# Reading a nanobody interface one side chain at a time

The target is a polyketide cyclase/dehydrase from Halobacteria: MATTTIEETHVSKVFVAADYRTVWEYITDPMNVPECYPNWTTSVAPEKRHYRGVGTRGDEFTMTPHLDEESGVVDFEIDAGSPVERPRSRLFAIDEHHCLLIHLAVRWEGVDDHGWQEHKRETDEDLGRMKRLVEIDS

The starting binder is a 116-residue nanobody: QLQLVESGGGLVQAGGSMRLSCAASGTIPLFLMGWHRQAPGKQRELVAKIRRGKPKYDDSVKGRFTISRDNTKNTVYLQMNSLKVEDTAVYYCAAIDLKGDLTEYWGQGTQVTVSS

Here is the predicted structure of the unmutated complex.
Amino acid sequence: MATTTIEETHVSKVFVAADYRTVWEYITDPMNVPECYPNWTTSVAPEKRHYRGVGTRGDEFTMTPHLDEESGVVDFEIDAGSPVERPRSRLFAIDEHHCLLIHLAVRWEGVDDHGWQEHKRETDEDLGRMKRLVEIDS
Amino acid sequence: QLQLVESGGGLVQAGGSMRLSCAASGTIPLFLMGWHRQAPGKQRELVAKIRRGKPKYDDSVKGRFTISRDNTKNTVYLQMNSLKVEDTAVYYCAAIDLKGDLTEYWGQGTQVTVSS
């Protein structure tokens, strides 16, 4: 069983050339998830207290946003019937036209070294894609 | 692979109306589609765009222009009312596949000329 260390975490980060409100509105809308994560999510639809998603393998999940605009907290709780996941992202204004978006990944139990390295690479790619999408949509 | 075909341009008197159409080949569901224009000697500028039924407009055309989309025909429209001489430009249709590689696709452009 791995002991959590700094080597068992990964921070992805991007500079986004858009003002804070523009980036915030894009990254906090769960309806944008299928275009941000096309290899993971096929569709998302709103429900009363959360969003229902369908993954690319046909699996269903629920997504519940946990947001704080003042502090830049963007946590999407993902429930696919087993351990509930909560990816952690933070948005910071750098200047009136630029933001820093970061995402923290924590290595989970049971993932081998190859899978963890692949996850870190995929997370970096996901943020890069999100940067491009926000800049296109703004 | 994606092709955009504009139609509807031409000559119109100031104060008049004109409707542009842009048909996209294929059935790609997450396109961001829109219209840009380029006047002689100026940079190409956004006029209007629409994504999932949500339009956005350049300030210079708000209240005068309306963008809409017919997903069954994979076609986007630009209704231009109260036209001004300043609206004279080549109008280009553009589309981006938001789930794909984010390639921008452009039409060939259609001339709109507003005479006084």
């Amino acid at each position: 069983m791995a002991t959590t260390t700094i080597e068992e975490t990964h921070v992805s980060k991007v500079f986004v050339a858009a003002d804070y409100r523009t980036v915030w509105e894009y990254i906090t809308d769960p309806m944008n998830v299928p275009e941000c994560y096309p290899n993971w999510t096929t569709s998302v639809a709103p429900e009363k207290r959360h969003y229902r998603g369908v993954g690319t393998r046909g699996d269903e999940f629920t997504m519940t946003p946990h947001l704080d605009e003042e502090s830049g907290v963007v946590d999407f709780e993902i429930d696919a019937g087993s351990p509930v996941e909560r990816p952690r992202s933070r948005l910071f204004a750098i200047d009136e036209h630029h933001c820093l978006l970061i995402h923290l990944a924590v290595r989970w139990e049971g993932v081998d070294d190859h899978g963890w390295q692949e996850h870190k690479r995929e997370t970096d790619e996901d943020l890069g894609r999100m940067k491009r999408l926000v800049e296109i949509d703004s | 692979q994606l092709q955009l075909v504009e139609s509807g341009g031409g000559l119109v008197q100031a104060g008049g109306s004109m409707r542009l159409s842009c048909a996209a080949s294929g059935t790609i569901p997450l396109f961001l589609m829109g219209w840009h224009r380029q006047a002689p000697g100026k940079q190409r500028e956004l006029v209007a765009k629409i994504r999932r039924g949500k339009p956005k407009y350049d300030d210079s055309v708000k209240g005068r222009f309306t963008i809409s989309r017919d997903n069954t025909k994979n076609t986007v429209y630009l209704q231009m009312n109260s036209l001004k001489v300043e609206d004279t430009a080549v109008y280009y249709c553009a589309a981006i596949d938001l789930k794909g590689d984010l390639t921008e696709y452009w039409g060939q452009g259609t001339q709109v000329t507003v005479s006084s």

Numbering runs sequentially along each chain, with no antibody scheme. Every structure and binding outcome here is a computational estimate, and none has been measured.

The site has two main parts. One runs from target Y26 to T42 and includes the acidic D29 and E35. The other is the target's C-terminal helix and tail, from R129 to S138.

The binder's CDR2 region faces this site with four basic residues, K49, R51, R52 and K56, while CDR3 lays I96 and L102 against the C-terminal helix. Each candidate makes one swap in the template, meaning the best design so far, and is compared with it.

## Where CDR3 and CDR2 meet the target

The first candidate is G100K, in CDR3, where the glycine's backbone hydrogen bonds to target R129. It ranks lower than the template. The prediction cannot place this variant reliably, so its contacts are unknown. Lysine may restrict a turn that suits glycine, or bring positive charge too near R129.

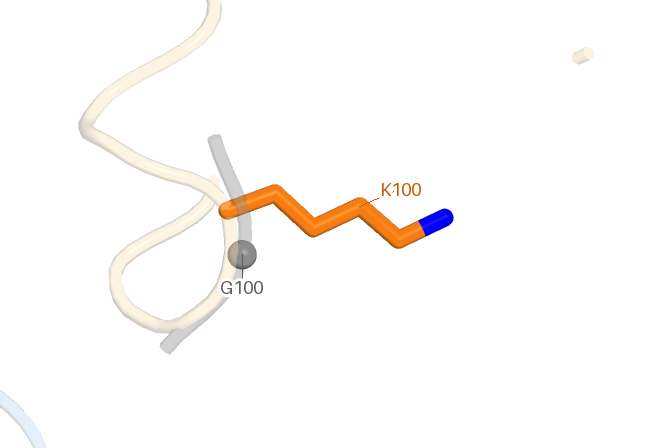
G100K laid onto the template's pose, with no target residue near enough to draw; close-ups show the old side chain in gray, the new in orange and target residues in blue. Throughout, dashed lines are the polar contacts of just the one model drawn; a bond that most other predictions lack is treated as absent in the text.

In CDR2, R52K replaces an arginine that forms salt bridges with target D29 and E35, rests against M31, and hydrogen bonds to N32 and the M31 backbone. The swap is predicted to weaken binding. No trustworthy pose emerges, but since the charge is kept, arginine's broad, multi-donor guanidinium group probably matters.

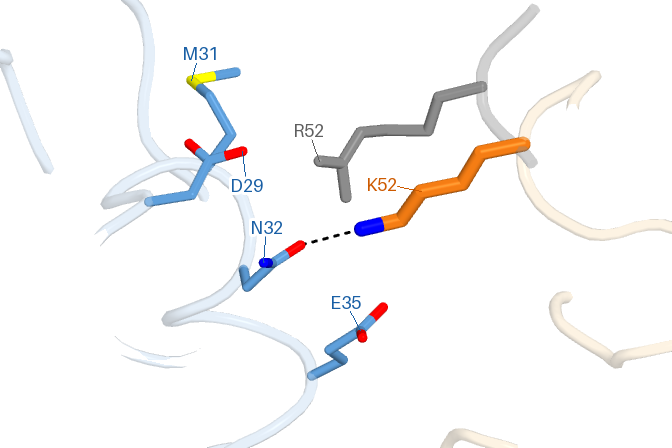
R52K beside target D29, M31, N32 and E35.

K99R changes a CDR3 lysine that lies against target E35. This candidate outperforms the template in silico and takes its place. R99 hydrogen bonds to the backbones of target P34, P38 and T41 and nestles against both prolines. The likely advantage is that arginine can reach several backbone carbonyls at once.

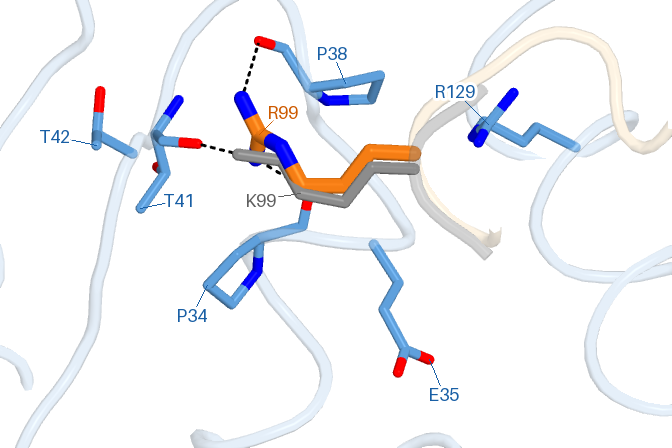
K99R with target P34, E35, P38, T41, T42 and R129.

## CDR2 and the acidic residues

R52K is now tried with R99 in place, in a template where R52 hydrogen bonds to target N32 and pairs with E35. It ranks far lower. The pose is again uncertain, and the result reinforces the inference that charge alone is not enough here.

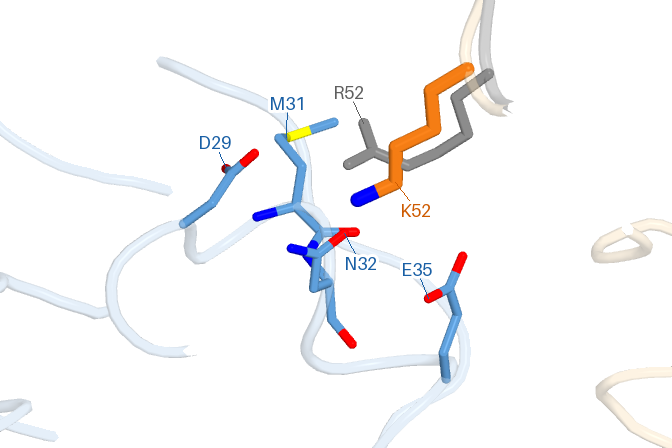
R52K laid onto the template's pose, near target D29, M31, N32 and E35.

K56S alters a lysine that donates a hydrogen bond to the backbone of target D137. The result is expected to be a much weaker binder. There is no dependable structure to inspect, though a short, neutral serine would plausibly fail to reach the target's tail.

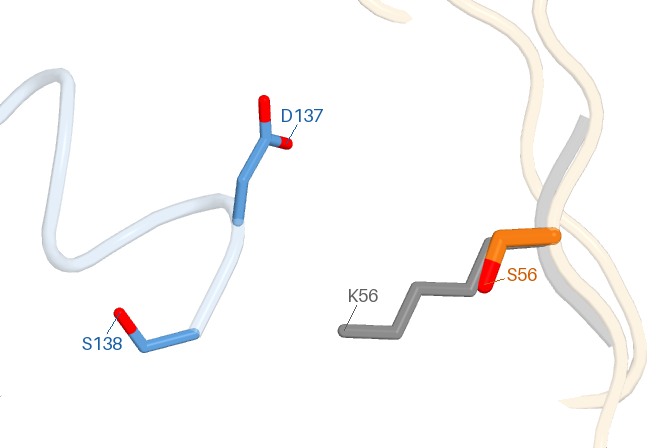
K56S laid onto the template's pose, near target D137 and S138.

Binder R51 hydrogen bonds to target Y26 and forms salt bridges with E35 and D137, also leaning on the latter. R51S is expected to hurt badly. Its binding mode is unresolved, but serine presumably cannot span both parts of the site as arginine does.

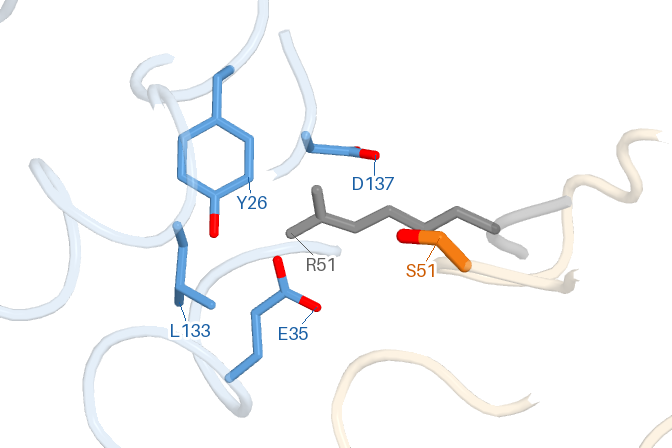
R51S with target Y26, E35, L133 and D137.

G53D puts aspartate at a CDR2 glycine that has no consistent contact with the target. It ranks far higher and becomes the template.

D53 makes no consistent contact either, but its neighbors gain some: binder R52 hydrogen bonds to the backbone of target M31, and binder K54 forms a salt bridge with target D29. Aspartate may steady the loop in a shape that presents these side chains better, which would explain how an added acid can suit a binder facing an acidic site.

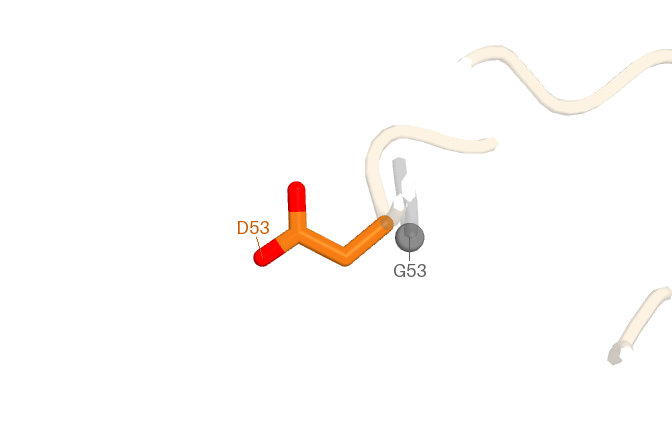
G53D, with no target residue near enough to draw.

## CDR1 at the edge of the site

L30N exchanges a leucine that makes no lasting contact with the target for a polar residue. The swap is predicted to strengthen binding and is carried forward with K99R and G53D. N30 also stays out of steady contact, so the interface does not explain the gain.

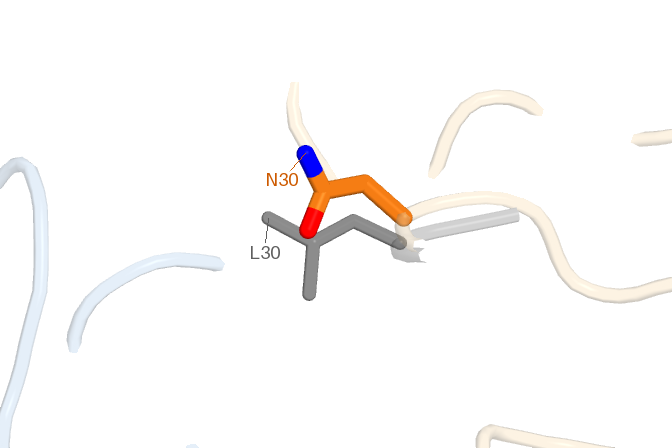
L30N, with no target residue within drawing range.

Nearby, L32D replaces a binder leucine that only grazes target I136. This candidate underperforms in silico by a wide margin. The new carboxylate sits close to target D137, and the two probably repel. Contacts around the tail shift as well: binder K49 gains a salt bridge to D137 but loses its hydrogen bonds to the D137 and S138 backbones, and binder K56 loses its salt bridge to D137.

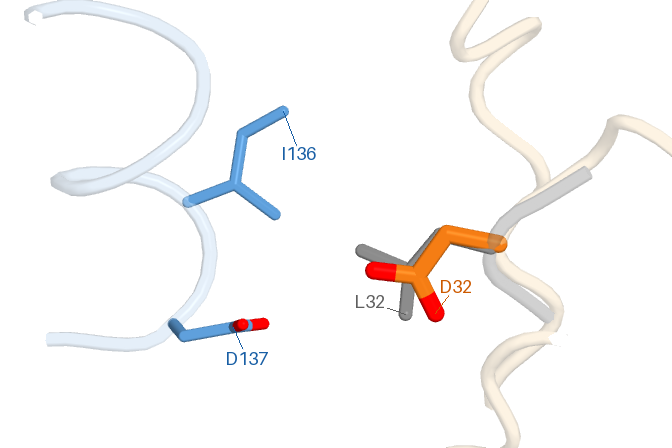
L32D beside target I136 and D137.

## The basic side chains across the interface

R51S returns on the updated template, where R51 touches target Y26 and D137, hydrogen bonds to N32 and pairs with both E35 and D137. It ranks far lower. Once more the variant has no reliable pose, and the intervening swaps appear not to have made this arginine dispensable.

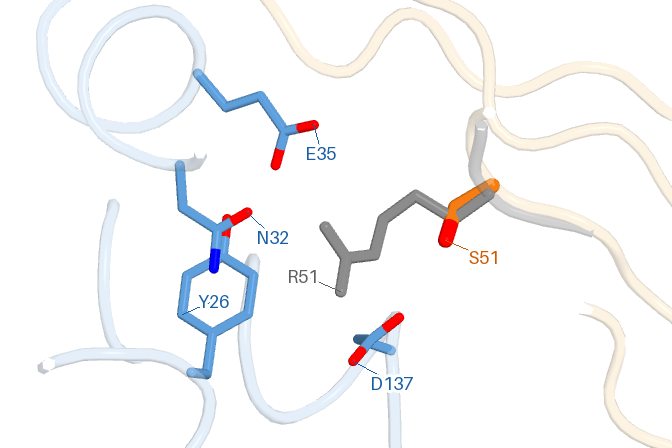
R51S laid onto the template's pose, near target Y26, N32, E35 and D137.

R99F places an aromatic ring where arginine bonds to the backbones of target P34, P38 and T41. A much weaker binder is expected. F99 lies against P34, E35 and P38, but its side chain cannot donate hydrogen bonds. Covering the prolines seems a poor substitute for them.

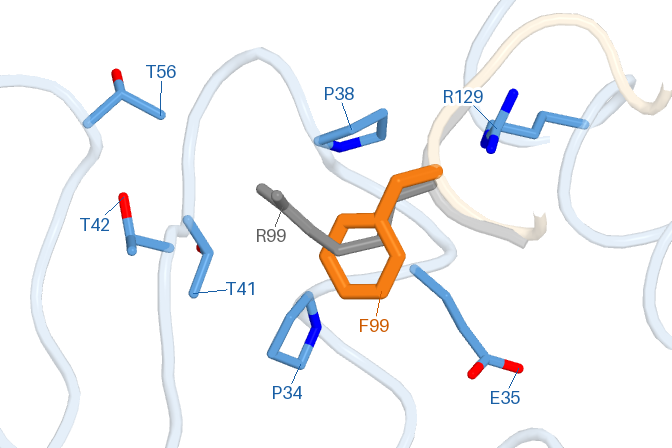
R99F among target P34, E35, P38, T41, T42, T56 and R129.

K56Q changes a lysine that now holds target D137 through both a backbone hydrogen bond and a salt bridge. The swap is expected to hurt. Q56 only brushes D137, while binder K49 picks up a salt bridge to it and loses a hydrogen bond to the target's S138 backbone. Together with K56S, this suggests that the position needs positive charge as well as reach.

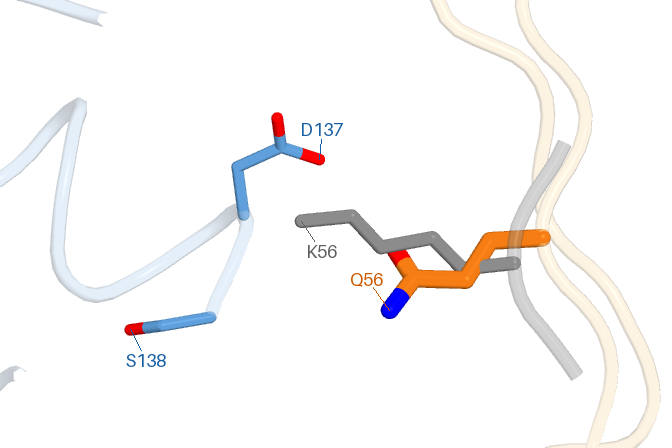
K56Q beside target D137 and S138.

R52W swaps in tryptophan for the arginine bonded to target N32 and E35. It underperforms the template in silico. W52 rests on target M31 and hydrogen bonds to E35, but cannot form a salt bridge.

Elsewhere, binder K54 loses its pairing with target D29, and binder R99 trades hydrogen bonds to the target's P34 and P38 backbones for one to the T42 backbone. The lost charge and these wider shifts may both contribute.

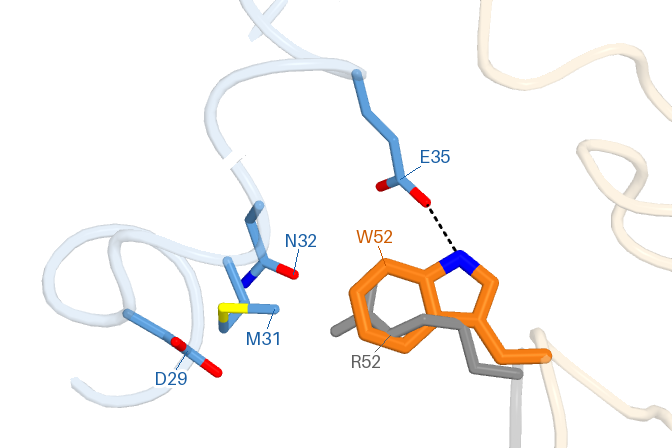
R52W with target D29, M31, N32 and E35.

## The tip of CDR3

R99Y offers a ring with a hydroxyl in place of the arginine that engages target P34, P38 and T41. It is predicted to weaken binding sharply. Y99 contacts P34 and E35 and recovers none of the backbone hydrogen bonds, perhaps because a single donor on a rigid ring is hard to aim.

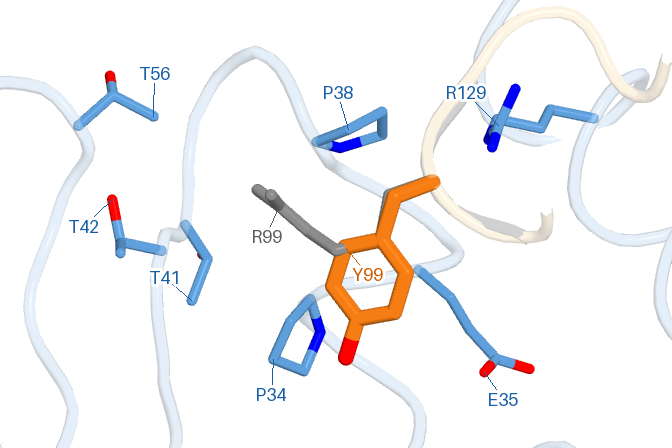
R99Y among target P34, E35, P38, T41, T42, T56 and R129.

G100N adds a neutral side chain to the glycine whose backbone binds target R129. The candidate ranks lower. That hydrogen bond survives, so the contacts give no explanation. A turn that prefers glycine's flexibility would fit both this result and G100K.

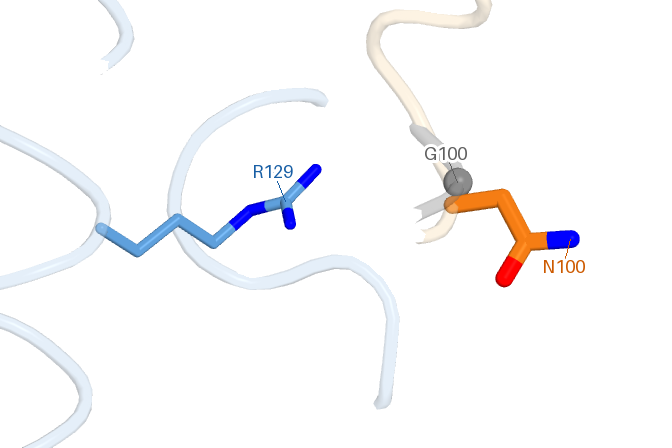
G100N beside target R129.

With R99L, an aliphatic side chain replaces the arginine lying on target P34 and P38 and bonding to their backbones and that of T41. The swap is expected to hurt considerably. L99 touches P34 and E35 without hydrogen bonding. As with phenylalanine and tyrosine, the missing backbone bonds are the likely cost.

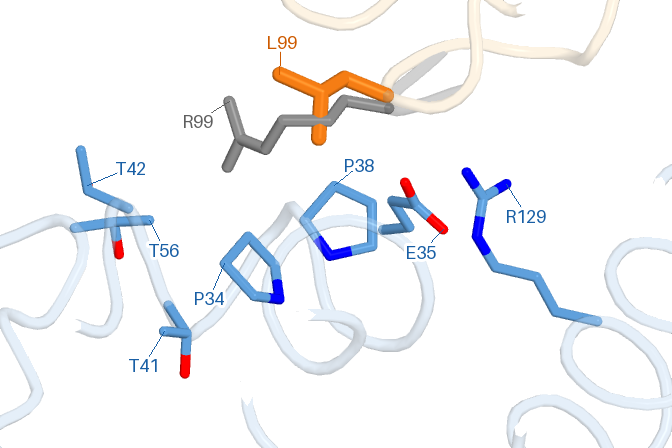
R99L among target P34, E35, P38, T41, T42, T56 and R129.

## What this target wants from a binder

The best design carries L30N+G53D+K99R, ranks far higher than the start and has a confidently predicted interface: QLQLVESGGGLVQAGGSMRLSCAASGTIPNFLMGWHRQAPGKQRELVAKIRRDKPKYDDSVKGRFTISRDNTKNTVYLQMNSLKVEDTAVYYCAAIDLRGDLTEYWGQGTQVTVSS

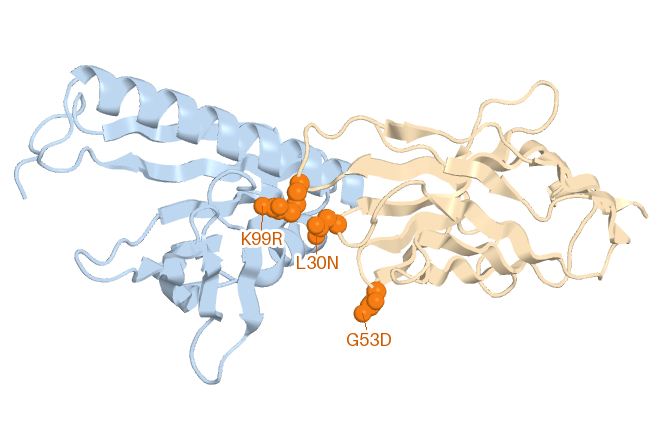
The final complex, with the target in pale blue, the binder in pale orange and the side chains of L30N+G53D+K99R as orange spheres.

The predictions favor a basic CDR2 face against target D29, E35 and D137. Binder R51 links E35 to D137, and R52 engages N32 and E35 in a role that neither lysine nor tryptophan matches. Binder K54 pairs with D29, while K49 and K56 hold the target's tail.

In CDR3, they favor arginine at 99 to bond with the target backbone at P34, P38 and T41, and glycine at 100 beside target R129. Binder I96, L98 and L102 supply nonpolar packing in the model, although no candidate tests them. Away from direct contact, aspartate at 53 and asparagine at 30 are preferred to the starting residues.

The same predictions argue against shortening or neutralizing binder R51 and K56, putting aromatic or aliphatic residues at 99, adding a side chain at 100, or placing an acid at binder position 32, next to target D137.